Scientist: The surface this nanobody covers is mostly beta strand, bordered by a loop and a helix, on a membrane lipoprotein from Gammaproteobacteria.

The target sequence is MSVQKPMTLRKIPSIALAITLYGMLSACAGAPLPPADNGASRAVAVPAGDGLLLERLRASLRARGWALMSYDANALEQNRAYNGLARQAKYRLTLSEDRIGNCQDGMPSFLYNAAVIENLNGHVVFALTGANCLDTTISRFEAGLDRNDLQVPRIGAGG

The starting binder is QLQLQESGPGLVKPSETLSLTCTVSGGSVSTSGYSWGWIRQPPGKGLEWIGDINDSGTTKYNPSLENRVTISVDTSKNQFSLKLSSVTAADTAVYYCARLAIKPSDDPDSYVRGQGTLVTVSS

Backbone model:
Amino acid sequence: MSVQKPMTLRKIPSIALAITLYGMLSACAGAPLPPADNGASRAVAVPAGDGLLLERLRASLRARGWALMSYDANALEQNRAYNGLARQAKYRLTLSEDRIGNCQDGMPSFLYNAAVIENLNGHVVFALTGANCLDTTISRFEAGLDRNDLQVPRIGAGG
Amino acid sequence: QLQLQESGPGLVKPSETLSLTCTVSGGSVSTSGYSWGWIRQPPGKGLEWIGDINDSGTTKYNPSLENRVTISVDTSKNQFSLKLSSVTAADTAVYYCARLAIKPSDDPDSYVRGQGTLVTVSS
């Protein structure tokens, strides 16, 4: 399932390459796309930090086979380093979480905005906003992961 | 339909007690399944939970404030209130009252917040 960005990843035909041998291929080749890759295709970048909701969302991603790496959301925006992040992780999680109260089970409730975004093209795979008890928030996030098939395939420990 | 409205002084002197009241309309502070709470936002910062009182009368407070905070309910006036003692300039913030459902729920009415009132602590 190729999500085709017709920007174009054009392989240059051999004949055109031969005719424009000089510099045009070099100019076109100056911005390599991230490799399909090892590790990056199975990684999600998650915000740095130690918030309770963030920790539980990390656990949901790990349970689905994702390798996690940390990123600093402010540095990413300030440095516009999205292409570098795409080489390291296919997706990123964005999250704001504010504790707003407590639920009857003793767990906190949060006001939150969360999204899973594909790093290469900025496509938001899904987003959630809400104000819920921790367990409801986790269930909504996991439903979003599952509805969008955001899991690493378990191909073949034996097979 | 449910509305929450904060009221109280907009200016409080250092060392005094900040006192706010939330008036509830379109519903009752006695309704089971909810807690009633206070949240604040200092200028340029995120939200900070202050505390809440649940439908059995149990209070919980943010540990960083708990020595200075009292939340109470007046059912006859359909109100709940915040007192924060010994204030300093660090307590300057927009203060919000809120109702939260205390059971897990996807209901959009699980969190209802007032419009907020600015309280400035200044000499």

How do the two meet?

Colleague: Nothing here is measured; the structures and outcomes are all computed predictions. Numbering runs sequentially along each chain, without an antibody scheme. The binder's framework residues I39, L47 and W49 lie against the target strand from D98 to N102, and D52 and K60 in CDR2 meet target N102. The binder's CDR3 spreads from that strand to target Q104 in the loop and to strand residues S109, A131 and N132.

Scientist: Do I102Q, K103S and D106L in CDR3 weaken or strengthen predicted binding?

Colleague: They weaken it. Binder I102 originally rests against target C103 and Q104 and pairs its backbone with Q104, which binder K103 also touches. Binder D106 only grazes the target. The mutant cannot be placed reliably, so lost packing is just a possible cause. The starting binder remains the working design.

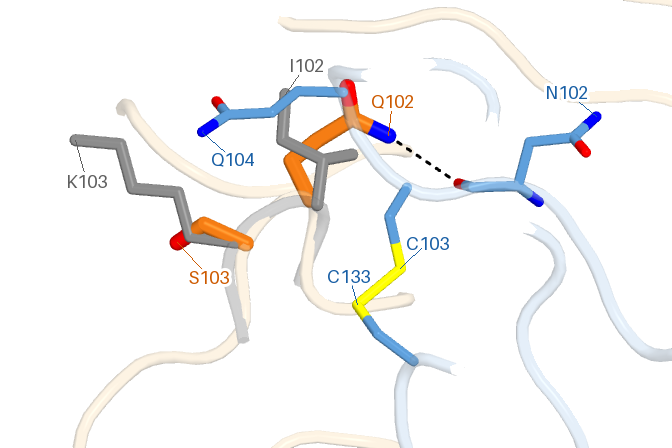
I102Q and K103S near target N102, C103, Q104 and C133, with old side chains gray, new ones orange and target residues blue. The close-ups each come from a single predicted structure, whose polar contacts are dashed; the text counts only contacts that most of the models share.

Scientist: Will the target be bound less tightly after L100P, K103H and Y111F in CDR3?

Colleague: No, about equally tightly in the prediction, and they are not kept. Binder P100 retains leucine's contact with target G101 but loses S109, binder H103 only brushes target Q104, and binder F111 still covers target I100 and A131. The binder also shifts, losing backbone hydrogen bonds to target Q104 and N132, so gains and losses may cancel.

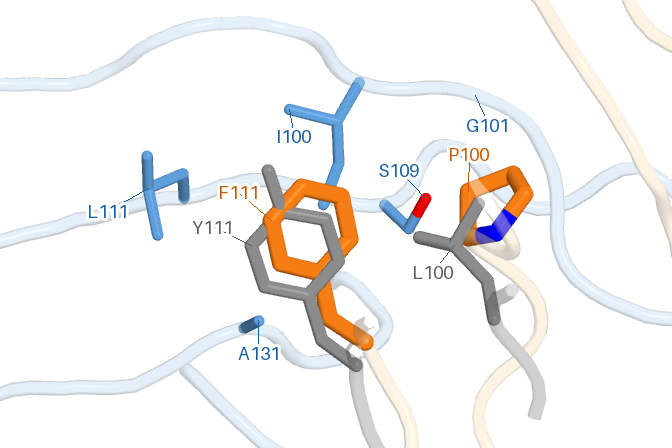
Y111F and L100P beside target I100, G101, S109, L111 and A131.

Scientist: If the binder carried K60D in CDR2, would its binding get stronger?

Colleague: No, it is predicted to weaken sharply. Binder K60 lies against target N102, and with aspartate no dependable arrangement emerges. Binder D52 already hydrogen bonds to that asparagine, so a second carboxylate may crowd negative charge into one spot.

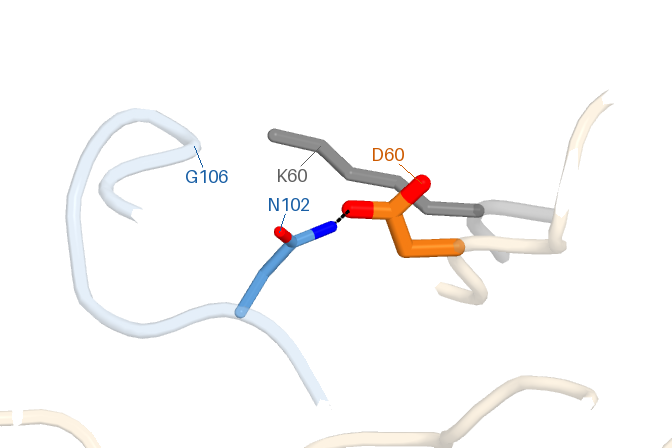
K60D near target N102 and G106.

Scientist: Does the CDR3 mutant with L100P, A101P and K103H retain less affinity than the working design?

Colleague: No, it is predicted to hold more, and it becomes the working design. Binder A101 hardly reaches the target, whereas P101 nestles against target I100, S109, A131 and N132. Binder H103 hydrogen bonds to target Q104, although binder P100 loses target S109 and binder I102 loses its packing. Proline offers a nonpolar ring and restricts the backbone, which may suit these strands, but no mutation here is isolated.

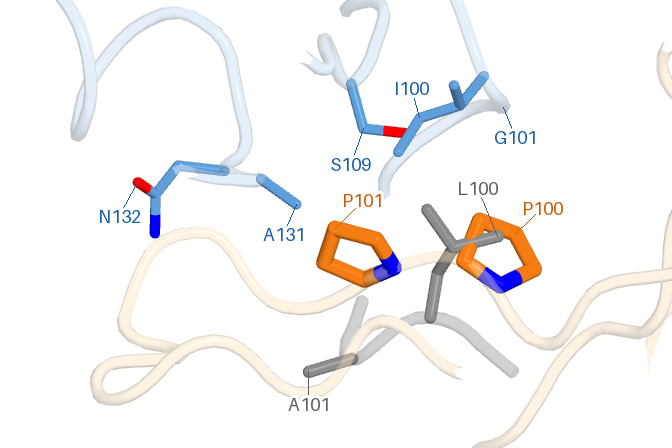
A101P and L100P with target I100, G101, S109, A131 and N132.

Scientist: Would P101G, I102R and Y111I make the binder better?

Colleague: Probably not; it looks far worse, with no trustworthy binding geometry. Glycine removes the proline ring from the target strands, arginine adds charge where the binder's backbone pairs with target Q104, and isoleucine replaces the aromatic ring over target I100, L111 and A131. A looser CDR3 with poorer packing is a plausible cause.

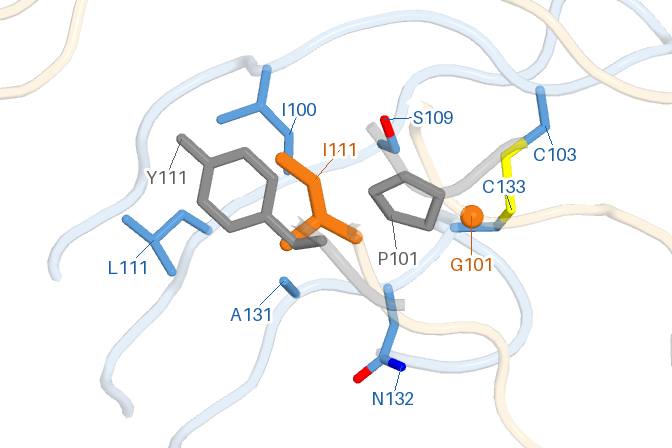
P101G and Y111I among target I100, S109, L111, A131 and N132.

Scientist: Do P100L, H103E, P104G and D107H, all in CDR3, weaken or strengthen binding?

Colleague: They greatly weaken modelled binding. In the working design, binder P100 touches target G101, binder H103 bonds to target Q104, and the backbone of binder P104 bonds to T136 on the target helix. Binder D107 has no lasting contact. The new contacts are uncertain, but removing both prolines could let the loop lose its shape.

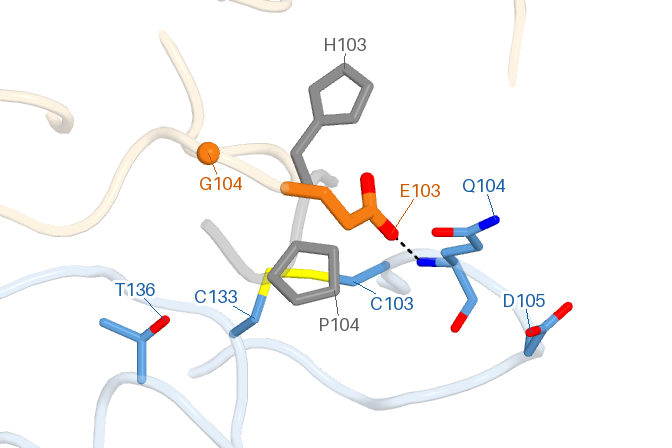
H103E and P104G near target C103, Q104, C133 and T136.

Scientist: Will the target be bound less tightly after Y111F alone?

Colleague: No, more tightly by prediction, and F111 joins the working design. Both rings sit on target I100, L111 and A131, so the contacts do not explain the gain. Phenylalanine lacks tyrosine's hydroxyl, which may be costly to bury on such a nonpolar patch.

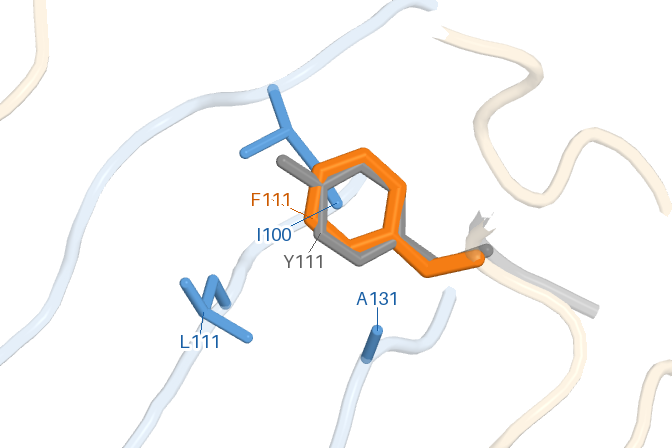
Y111F against target I100, L111 and A131.

Scientist: If the binder carried K60T, would its binding get stronger?

Colleague: No, predicted binding stays about the same, so K60 remains. The lysine lies against target N102 and hydrogen bonds to it, but also sits near the positive charge of target R99. Threonine only skims N102. Relief from repulsion may offset the lost bond.

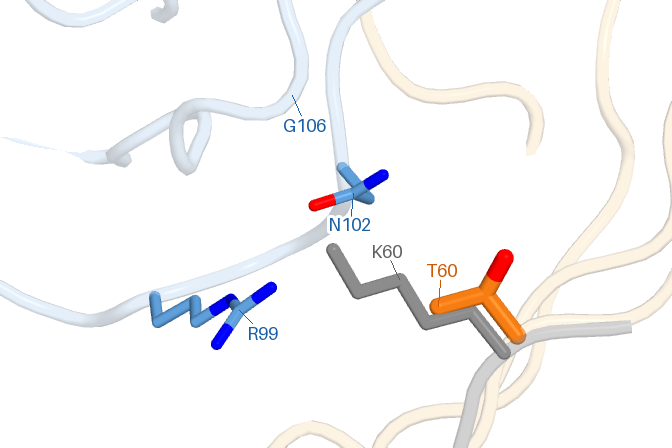
K60T near target R99, N102 and G106.

Scientist: Does the mutant with D52H, P101K and P104S retain less affinity than the working design?

Colleague: Yes, far less is expected, and its position on the target is unresolved. Binder D52 normally bonds to the backbone of target N102, while the two prolines meet the target's strands and helix. A long, charged lysine may fit badly where binder P101 sits, though either other mutation could contribute.

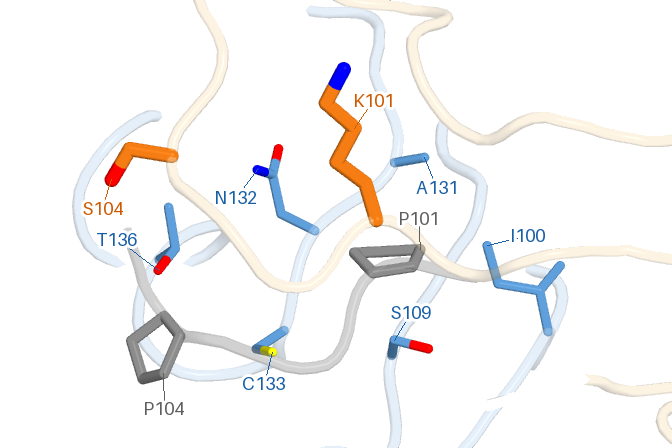
P101K and P104S, overlaid on the earlier design's pose, with target I100, S109, A131, N132 and T136.

Scientist: Would S56R in CDR2 make the binder better?

Colleague: Probably not; it looks unchanged and is not kept. Neither serine nor arginine holds a contact with the target, which may be why the swap is tolerated. Elsewhere, binder P108 comes to rest on target N132, without evident benefit.

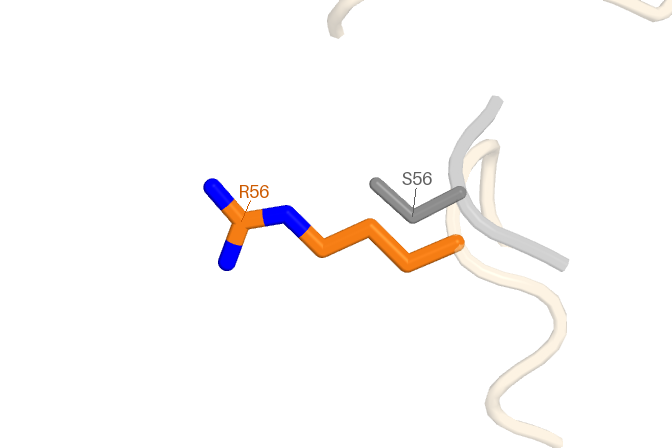
S56R, with no target residue close enough to be drawn.

Scientist: Do P100G, P101A and H103E weaken or strengthen binding?

Colleague: They weaken it severely in the prediction, leaving no reliable fit. The binder gives up proline rings that cover target I100, G101 and their neighbours, and an acid replaces the histidine resting on target Q104. Smaller, more flexible residues may leave that surface poorly filled.

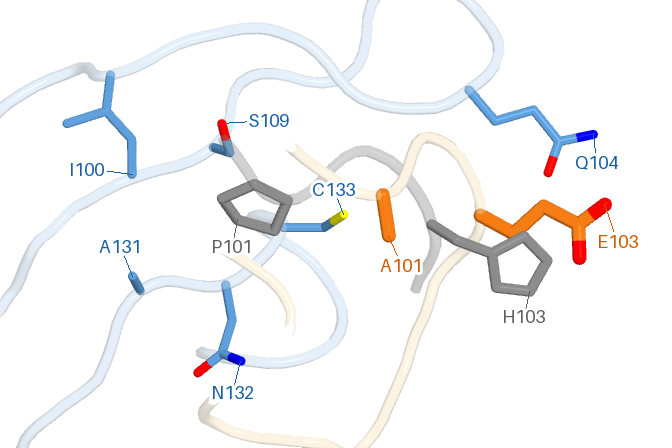
P101A and H103E beside target I100, Q104, S109, A131 and N132.

Scientist: Will the target be bound less tightly after K60L, P100Y, P101S and H103N?

Colleague: Yes, much less tightly, as modelled. Leucine cannot reproduce lysine's hydrogen bond to target N102. In CDR3, tyrosine adds bulk by target G101, serine replaces a well-packed ring, and asparagine changes the partner of target Q104. With no convincing complex, these effects cannot be separated.

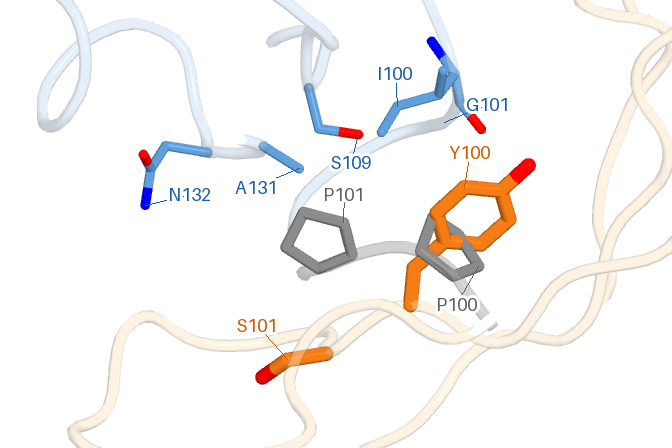
P101S and P100Y, overlaid on the earlier design's pose, with target I100, G101, S109, A131 and N132.

Scientist: If the binder carried D52S, S56R and K60D in CDR2, plus S105D in CDR3, would its binding get stronger?

Colleague: Yes, it is predicted to get stronger, and all four enter the working design. Binder D60 hydrogen bonds to target N102 without lysine's positive charge beside target R99. Binder S52, R56 and D105 make no persistent contact, so the bond from position 52 goes, as does some packing by binder I39, W49 and P100. Since K60D alone does badly with binder D52 present, removing that acid may make room for this one. The other two mutations could also matter.

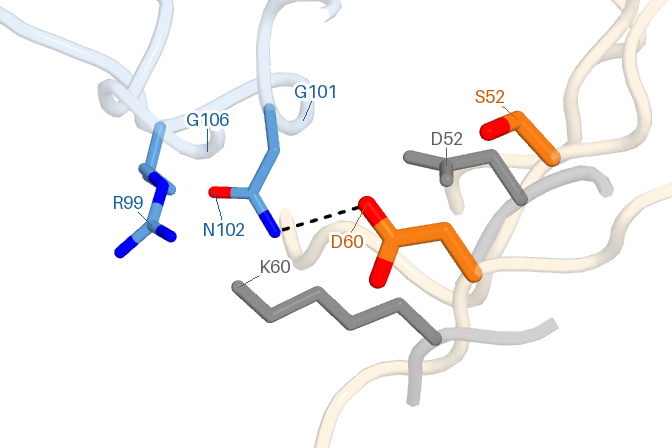
K60D and D52S near target R99, G101, N102 and G106.

Scientist: Does the D60K mutant retain less affinity than this working design?

Colleague: Yes, its computed affinity is far lower. Aspartate bonds to target N102, while the lysine mutant finds no clear placement. This isolates binder D60 as important in its present surroundings. Lysine is acceptable alongside binder D52, so the site may favor one acid near target N102, from either position.

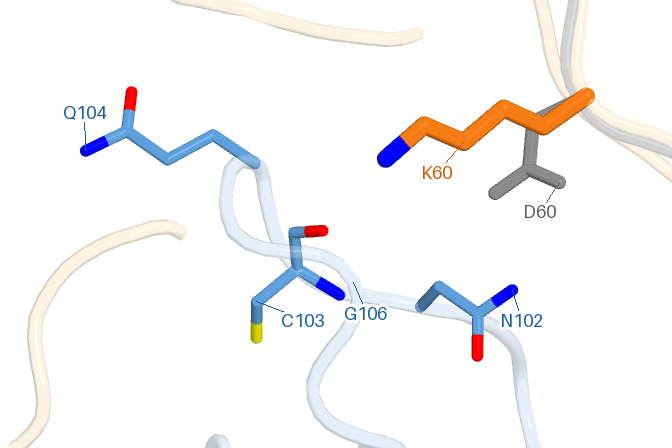
D60K, overlaid on the earlier design's pose, with target N102, C103, Q104 and G106.

Scientist: Would P100F, P101E, H103Q and F111Y make the binder better?

Colleague: Probably not; it looks much worse, and its contacts cannot be assigned. Binder P100 now only grazes target I100, but binder P101 covers target I100, A131 and N132, where burying glutamate could be costly. The mutant also replaces the histidine bonded to target Q104 and returns a hydroxyl to the nonpolar patch.

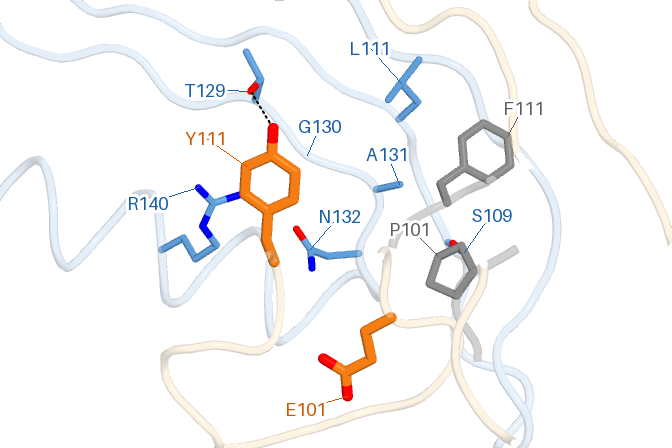
P101E and F111Y near target S109, L111, A131 and N132.

Scientist: Do D60E, P101F, D106E and F111L weaken or strengthen binding?

Colleague: They weaken predicted binding greatly, and no dependable complex forms. Binder D60 bonds to target N102, and the backbone of binder D106 to target N132. Both acids grow longer, while both side chains over target I100 and A131 change shape. Keeping charge and nonpolar character is apparently not enough.

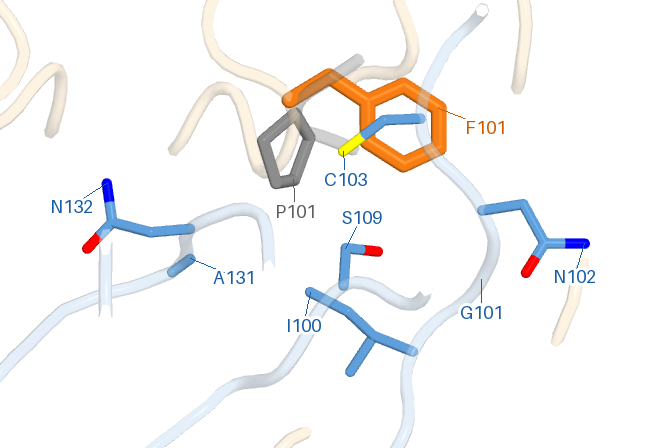
P101F among target I100, G101, S109, A131 and N132.

Scientist: Will the target be bound less tightly after P101T, P104L and D107E?

Colleague: Yes, far less tightly in the prediction, with its placement left in doubt. Binder D107 only brushes target A131 and N132, so suspicion falls more on losing the prolines, one lying on the strands and the other bonding through its backbone to target T136. Threonine and leucine cannot restrain a loop as proline does.

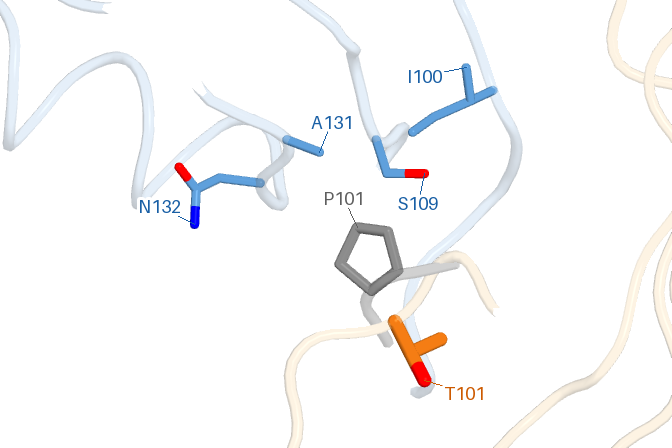
P101T, overlaid on the earlier design's pose, with target I100, S109, A131 and N132.

Scientist: If the binder carried P100V, P104M, D106L and P108M in CDR3, would its binding get stronger?

Colleague: No, it is expected to weaken drastically. Binder P104, D106 and P108 bond through their backbones to target T136, N132 and A131 respectively, and P108 also leans on target R140. The mutant's geometry is uncertain, but losing so much proline may stop the loop from presenting its backbone to these partners.

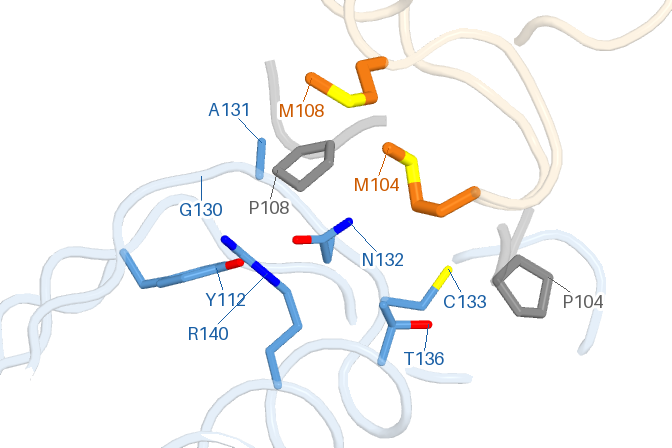
P104M and P108M, overlaid on the earlier design's pose, with target A131, N132, T136 and R140.

Scientist: Which design is best overall?

Colleague: The one carrying D52S, S56R, K60D, L100P, A101P, K103H, S105D and Y111F. It is predicted to be far better than the start, with moderate confidence in its interface.

Its sequence is QLQLQESGPGLVKPSETLSLTCTVSGGSVSTSGYSWGWIRQPPGKGLEWIGSINDRGTTDYNPSLENRVTISVDTSKNQFSLKLSSVTAADTAVYYCARPPIHPDDDPDSFVRGQGTLVTVSS

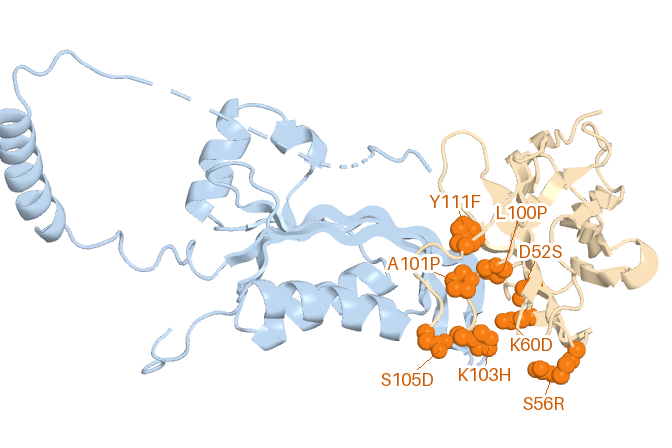
The whole final complex, with the target pale blue, the binder pale orange and side chains that differ from the start as orange spheres.

Scientist: What does this target want from a binder?

Colleague: The predictions favor closely fitting nonpolar rings over target I100 and A131: proline at binder 101 and phenylalanine at 111, the latter also reaching target L111. Binder L47 and W49 cover the strand from target D98 to N102, though neither is varied. Target N102 seems to prefer a single nearby aspartate, here binder D60 alongside S52, and target Q104 takes hydrogen bonds from binder H103 and the backbone of I102. A proline-rich CDR3 appears to position further backbone bonds to target A131, N132 and T136.

The predictions disfavor acids at both binder 52 and 60, or at neither, and combinations that strip prolines from CDR3. Single mutations support D60 and F111, while the case for the prolines and H103 rests on grouped changes.